A protein surface crowded with arginines poses an awkward chemical problem: its side chains are long, flexible and well solvated, so a partner has to compensate for the water it displaces. The site here, on a winged helix-turn-helix transcriptional regulator from Streptomyces, combined an arginine-rich helix with a few acidic residues and a neighboring stretch of strand and loop.

Target sequence: MTGAGAGCAVRYDSPIPPYQQIAAEVVRDIESGAPAVDRPVPSESALIQRWGVARDTARRAVRHLRDQGYVYTVPQRGTYVRERSSEADES

Starting design, an 87-residue minibinder: MSEEERDALFNKLLYEEFGDMPEPEGEPKMSEEEYQKALADLKKDYIDVVLDPNASPEEKDNISSFGMFVWDAGMRLKRKAREAAAQ

Modelled complex:
């Protein structure tokens, strides 16, 4: 048992909406390779539990990830990491 | 339950689940035909999973993700049709 839930907190004093903060952390995980391409992204329930947010906030995060092209939805199977082109790299 | 009653219940549950969410942005990503197929697929399981007290958290999350996907697709198509009519 880890304290990950306690360490994952939305910054309510931030101009960045909660759902975007959550999405940004999921993007970091995807870019680090965990979860890998074609693997499930965290579910609504997992995001709610991890972040302590309302269901609608978790849903907006998933919608945001999909709209940004990081994930895709398979009917009745869930939402998965989408293969992406290489991005401009600072190194 | 009649088909009409099932459709009414389905729409009621769907609007209760997603109706308060902000309208999605962007252009439609599927045709009306693809949307109707996805909607029919959703309708097969949506009521049963949503109302099943024994459905696992995973089952509920999967149907919710699929529901939101279909809801967003429908909202985008409806907006496009409304904008075309308003010219």
């Amino acid at each position: 048992m880890t304290g990950a839930g306690a360490g994952c907190a939305v910054r309510y004093d931030s101009p960045i909406p909660p759902y975007q903060q959550i999405a940004a952390e999921v993007v970091r995980d995807i870019e680090s390779g965990a979860p890998a391409v074609d693997r499930p992204v965290p579910s609504e329930s997992a995001l709610i539990q991890r972040w302590g947010v309302a269901r609608d906030t978790a849903r907006r995060a998933v919608r945001h990830l999909r709209d940004q092209g990081y994930v895709y939805t398979v009917p009745q199977r869930g939402t998965y990491v989408r293969e992406r082109s290489s991005e401009a790299d600072e190194s | 339950m009649s088909e009409e009653e099932r459709d009414a219940l389905f729409n009621k549950l769907l609007y209760e689940e997603f109706g308060d969410m902000p309208e999605p942005e962007g252009e439609p990503k599927m045709s009306e035909e693809e949307y109707q197929k996805a909607l029919a697929d959703l309708k097969k399981d949506y009521i049963d999973v949503v109302l099943d007290p024994n459905a696992s958290p995973e089952e509920k999350d999967n149907i919710s993700s699929f529901g939101m996907f279909v809801w967003d697709a429908g909202m985008r198509l409806k907006r496009k049709a409304r904008e075309a009519a308003a010219q």

Both the complexes and the binding outcomes below were computed, not measured.

At the start, the binder's first helix and following loop lay against target R59, R60 and R63. Its third helix reached from target S43–S45 across to R66, D67 and P75. Each step changed the best design so far, which I call the parent sequence.

## Step 1: P22Y/D41L

P22Y/D41L on the binder: predicted binding went down against the parent sequence. Binder P22 in the loop had rested on target R60 and hydrogen bonded to R63 through its backbone, while binder D41 in helix 2 only grazed target Q76. The variant could not be placed reliably. Losing proline may have loosened the loop, but the two changes were not separated.

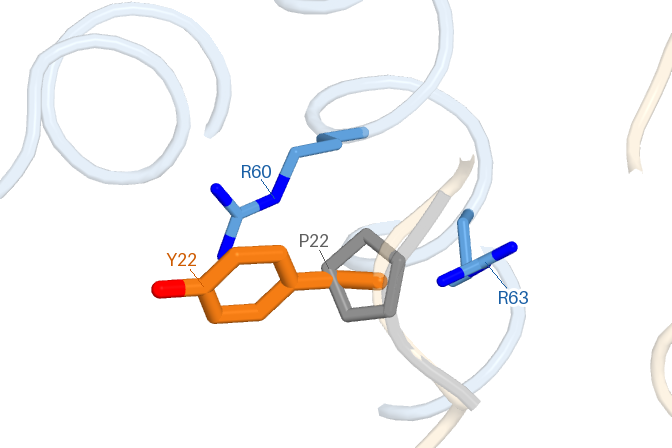
P22Y near target R60 and R63, with the old side chain gray, the new one orange and target residues blue. In every panel, a dashed line is a polar contact in that particular model; the text follows the consensus of the predictions, so the two can differ.

## Step 2: D41T/F69M

As a variant of the parent sequence, D41T/F69M was predicted to be a stronger binder. Binder T41 now sat against target P75, plausibly a better neighbor for threonine's methyl group than for a carboxylate. In helix 3, binder M69 kept the old phenylalanine's contact with target R66 but gave up T73, and binder D61 lost part of its hold on target S45. Neither change could be credited alone, and both were carried forward.

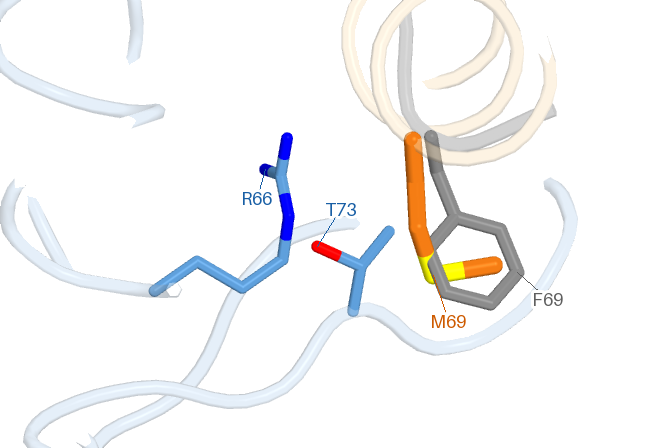
F69M with target R66 and T73.

## Step 3: P24K/F66W

P24K/F66W likely made the binder much looser than the parent sequence, by prediction. In the loop, binder K24 kept proline's contact with target R63 and added a salt bridge to D67. In helix 3, binder W66 lay on target P75 and Q76 instead of T73 and P75. Binder T41 and N62 came away from target P75 and Q76, respectively. These contacts did not readily explain so large a drop, though removing proline may have cost loop rigidity.

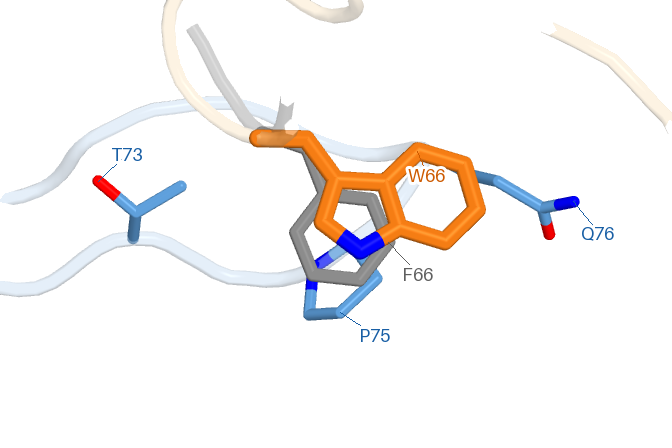
F66W with target T73, P75 and Q76.

## Step 4: E17K

E17K on the binder sent predicted binding sharply down from the parent sequence. Binder E17 in helix 1 had formed a salt bridge and a backbone hydrogen bond with target R59. Lysine still touched that arginine but lost both interactions and brought positive charges together. With only one change involved, charge reversal was the natural explanation.

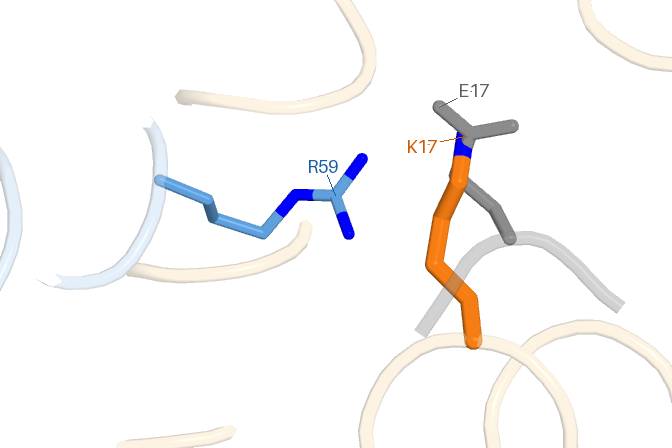
E17K beside target R59.

## Step 5: N62D/M69Q

As a variant of the parent sequence, N62D/M69Q was a much weaker binder in the model. Binder N62 in helix 3 had nestled against target Q76, R77 and G78, which aspartate hardly reached. Binder Q69 stayed on target R66, but binder S64 lost its hydrogen bonds to target E44 and R59. Both replacements were more polar and perhaps costlier to take out of water.

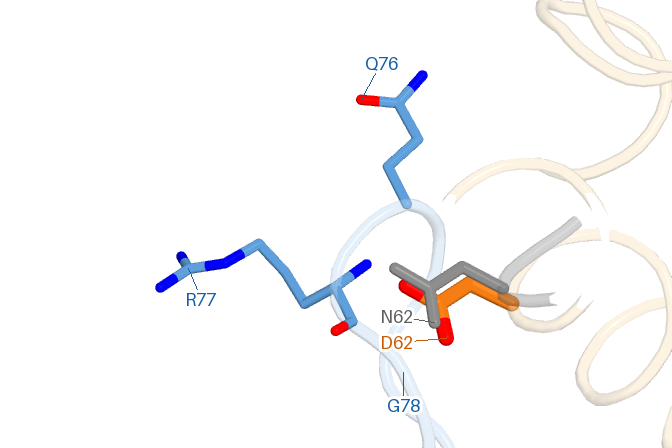
N62D with target Q76, R77 and G78.

## Step 6: I63Y/D72P

I63Y/D72P was expected to leave the binder far looser than the parent sequence. Binder I63 had no consistent target contact, whereas binder D72 formed salt bridges with target R63 and R66. No dependable complex emerged. Proline removed that charge and probably distorted helix 3, although tyrosine could also have disturbed the fold.

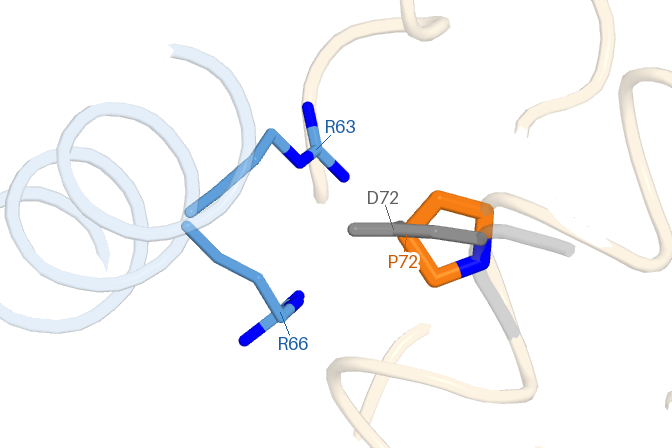
D72P with target R63 and R66, the variant overlaid on the earlier design's pose.

## Step 7: R76K

R76K on the binder left predicted binding about level with the parent sequence. Lysine preserved this helix 3 position's salt bridge to target D67, and binder D61 regained a hydrogen bond to the target S45 backbone. Either positive side chain seemed adequate. With no clear gain, arginine stayed.

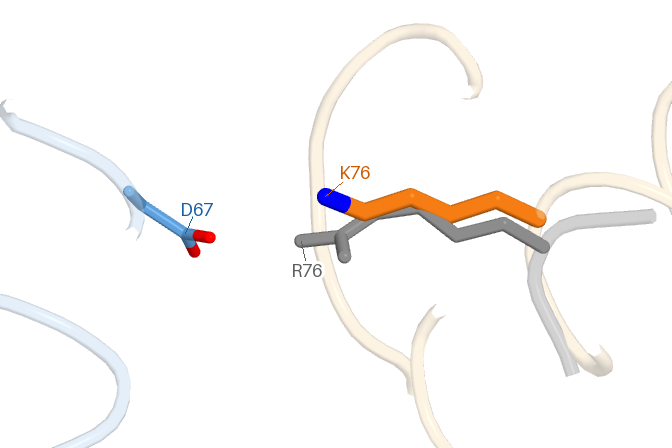
R76K beside target D67.

## Step 8: D61Q/D72L

As a variant of the parent sequence, D61Q/D72L was predicted to bind far more weakly. Binder D61 in helix 3 had hydrogen bonded to target S43 and S45, despite lying near the negative E44, and binder D72 had paired with target R63 and R66. With both carboxylates gone, the model found no convincing placement. Either loss could have been responsible.

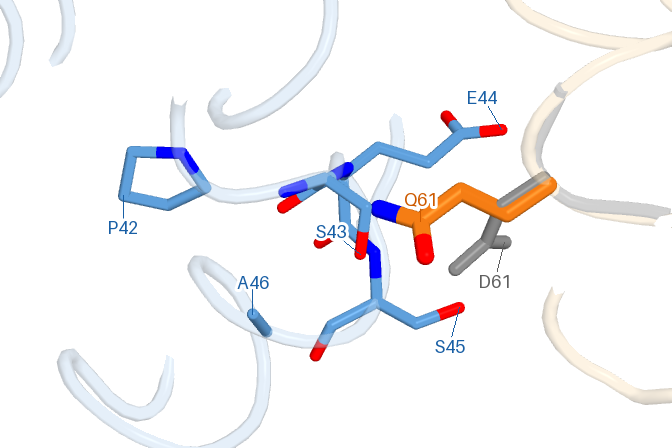
D61Q with target residues P42 through A46, the variant overlaid on the earlier design's pose.

## Step 9: F66K

F66K made the modelled binder much looser than the parent sequence. The ring of binder F66 had covered target T73 and P75, and with lysine the docking became uncertain. This patch apparently favored a broad nonpolar face over a flexible, charged chain.

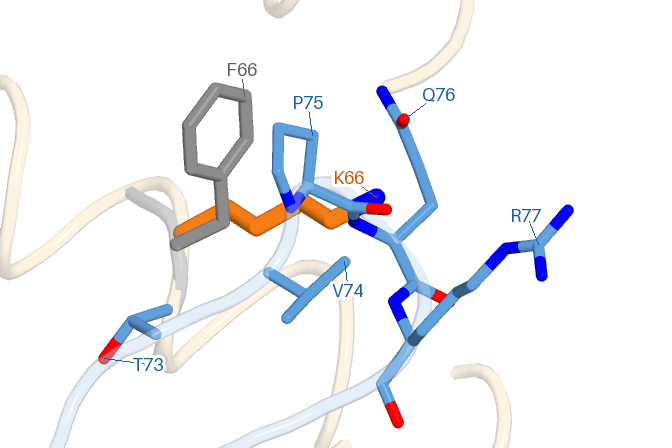
F66K with target residues T73 through R77, the variant overlaid on the earlier design's pose.

## Step 10: F18L/P24N

F18L/P24N on the binder: computed binding fell steeply against the parent sequence. Binder F18 in helix 1 had leaned on target R59, but leucine only brushed it. Binder N24 still touched target R63. Aromatic rings pair well with arginine, so losing one may have hurt, as may losing the loop proline.

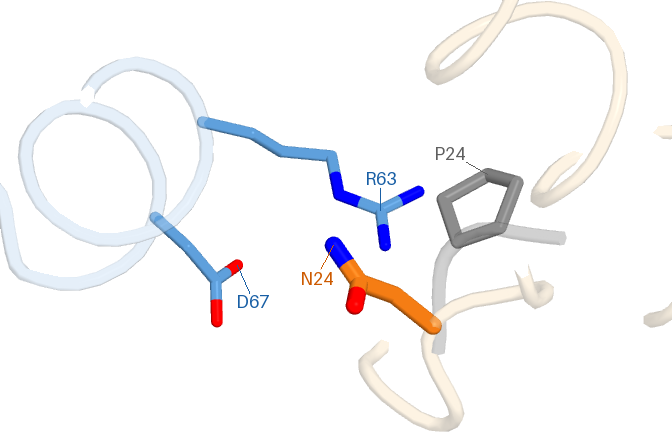
P24N with target R63 and D67.

## Step 11: P22E/F66L

As a variant of the parent sequence, P22E/F66L was a much weaker predicted binder. Binder E22 gained a salt bridge to target R60 and kept the backbone bond to R63. Binder L66 held target P75 but lost T73, and binder N62 slipped off target Q76. The new ion pair apparently could not offset a smaller nonpolar surface, a more flexible loop, or both.

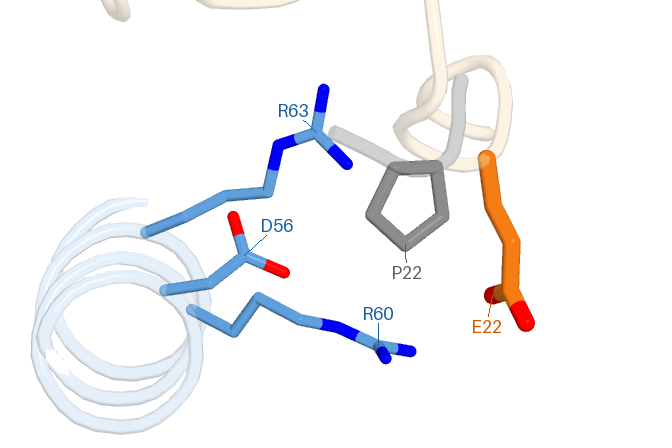
P22E with target D56, R60 and R63.

## Step 12: S65E/F66W

S65E/F66W likely made the binder tighter than the parent sequence, according to the prediction. Binder S65 in helix 3 had scarcely reached the target. Glutamate lay against target E44 and hydrogen bonded to its backbone and to T79, which may have outweighed the nearby like charge. Binder W66 covered target P75 and Q76. Binder D61 settled against target S45, while binder T41 left target P75.

Tryptophan had also appeared in step 3, so its value remained unclear, but P24K now looked the likelier cause of that drop. Both changes were carried forward.

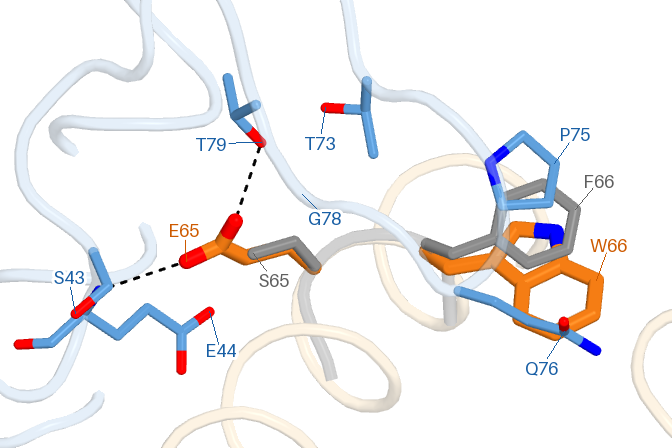
S65E/F66W with target S43, E44, T73, P75, Q76, G78 and T79.

## Step 13: M21Y

M21Y on the binder raised predicted binding over the parent sequence. Methionine in the binder's loop had rested on target D56, R59 and R60. Tyrosine kept those contacts and added hydrogen bonds to D56 and R59, so a ring with a polar tip seemed well suited to this charged patch. The gain came even though binder E17 lost its backbone bond to target R59 and binder D72 drew near target D67. Y21 was kept.

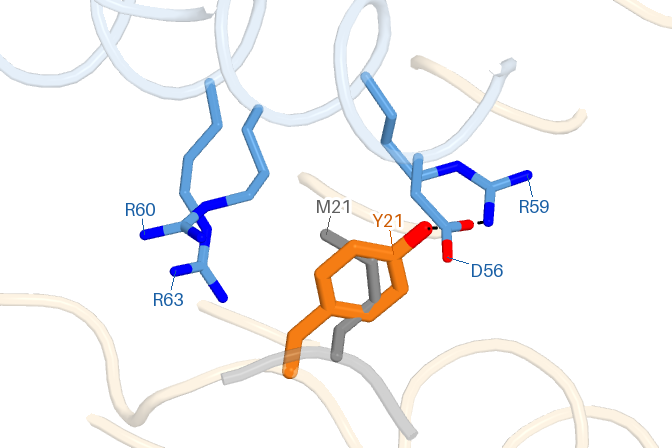
M21Y with target D56, R59, R60 and R63.

## Step 14: N62K/W66L

As a variant of the parent sequence, N62K/W66L was computed to be a far weaker binder. Binder N62 had hydrogen bonded to the target Q76 backbone and touched R77, while binder W66 covered target P75 and Q76. Neither replacement held a lasting contact, and binder Y21 and E65 also lost interactions. Leucine was probably too small, and lysine may have been unwelcome near target R77.

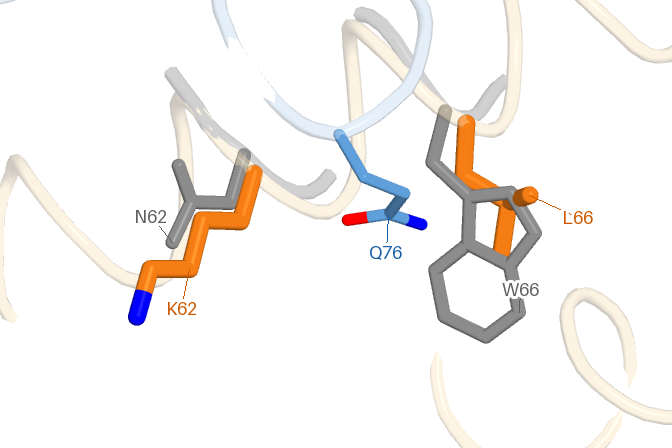
N62K/W66L with target Q76, the old binder overlaid on the new pose.

## Step 15: E32D/E65D

E32D/E65D was predicted to make the binder much looser than the parent sequence. Binder position 32 in helix 2 stayed clear of the target either way. Binder D65 still bonded to target T79, but lost its packing and backbone hydrogen bond at target E44 and its bond to R66, while the repulsion from E44 remained. Being one methylene short was the likelier problem.

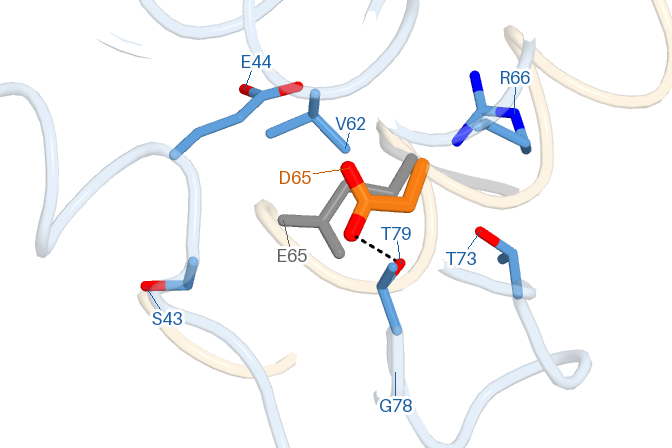
E65D among target S43, E44, V62, R66, T73, G78 and T79.

## Step 16: D72I/R76K

D72I/R76K on the binder: predicted binding dropped far below the parent sequence. Binder D72 had paired with target R63, and binder R76 with target D67. The variant had no trustworthy bound arrangement. Since R76K alone had been tolerated in step 7, suspicion fell on losing the aspartate.

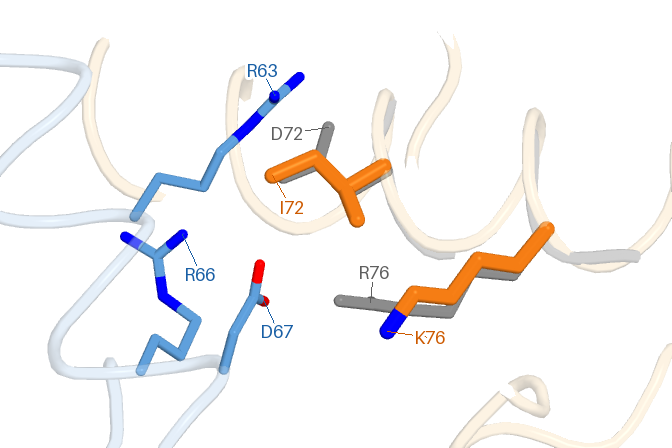
D72I/R76K with target R63, R66 and D67, the variant overlaid on the earlier design's pose.

## Step 17: Y21L/E65D

As a variant of the parent sequence, Y21L/E65D was expected to bind much more weakly. Binder L21 still touched target D56 and R59 but could not hydrogen bond to them, and it lost R60. Binder D65 shed the same contacts as in step 15. Both changes plausibly contributed.

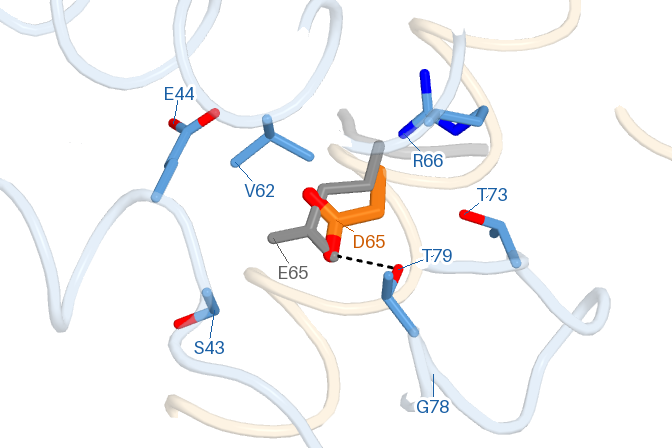
E65D with target S43, E44, V62, R66, T73, G78 and T79.

## Step 18: P22K/D61Q

P22K/D61Q left the modelled binder far looser than the parent sequence. Binder D61 had by now added a salt bridge with target R55 to its bonds with S43 and S45. Glutamine removed that charge, while lysine replaced the proline beside target R60 and R63 with a positive side chain. The variant could not be docked with confidence, and the blame could not be divided.

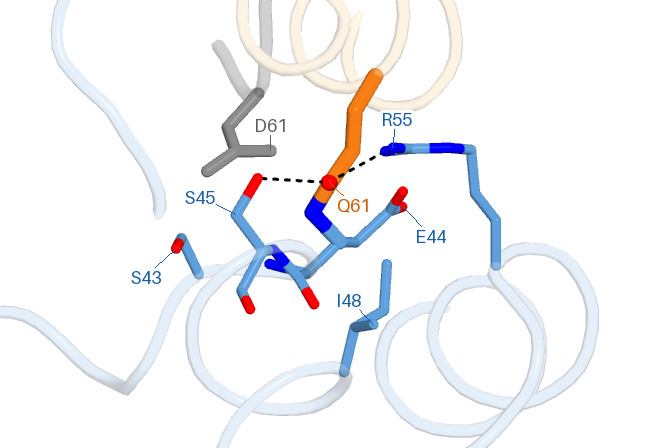
D61Q with target S43, E44, S45, I48 and R55, the variant overlaid on the earlier design's pose.

## What the predictions favored

The best design came from step 13 and carried M21Y/D41T/S65E/F66W/F69M. Its interface was modelled confidently, and its predicted binding was far better than the starting design's.

Final sequence: MSEEERDALFNKLLYEEFGDYPEPEGEPKMSEEEYQKALATLKKDYIDVVLDPNASPEEKDNISEWGMMVWDAGMRLKRKAREAAAQ

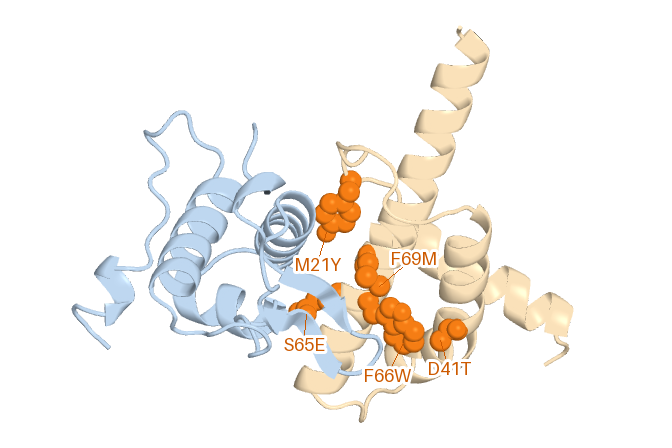
The final complex, with the target pale blue, the binder pale orange and side chains differing from the start as orange spheres.

Along the target's arginine-rich helix, the predictions favored acids and aromatic rings: binder E17, F18 and Y21 around target R59, and binder D72 against target R63. Binder M68 and M69 supplied flexible packing on the arginines, and either arginine or lysine at binder position 76 suited target D67.

Around target S43–S45, they favored aspartate at binder position 61, the hydrogen bonds of binder S64, and glutamate's reach at binder position 65. At the target's P75–R77 stretch, they favored an aromatic ring at binder position 66 and a neutral amide at 62.

The clearest things to avoid were lysines at binder positions 17 and 66, each tested alone. Evidence from paired changes also argued against shortening binder E65, removing the charge of binder D61 or D72, and replacing the loop prolines at 22 and 24, even when the replacement offered a new salt bridge.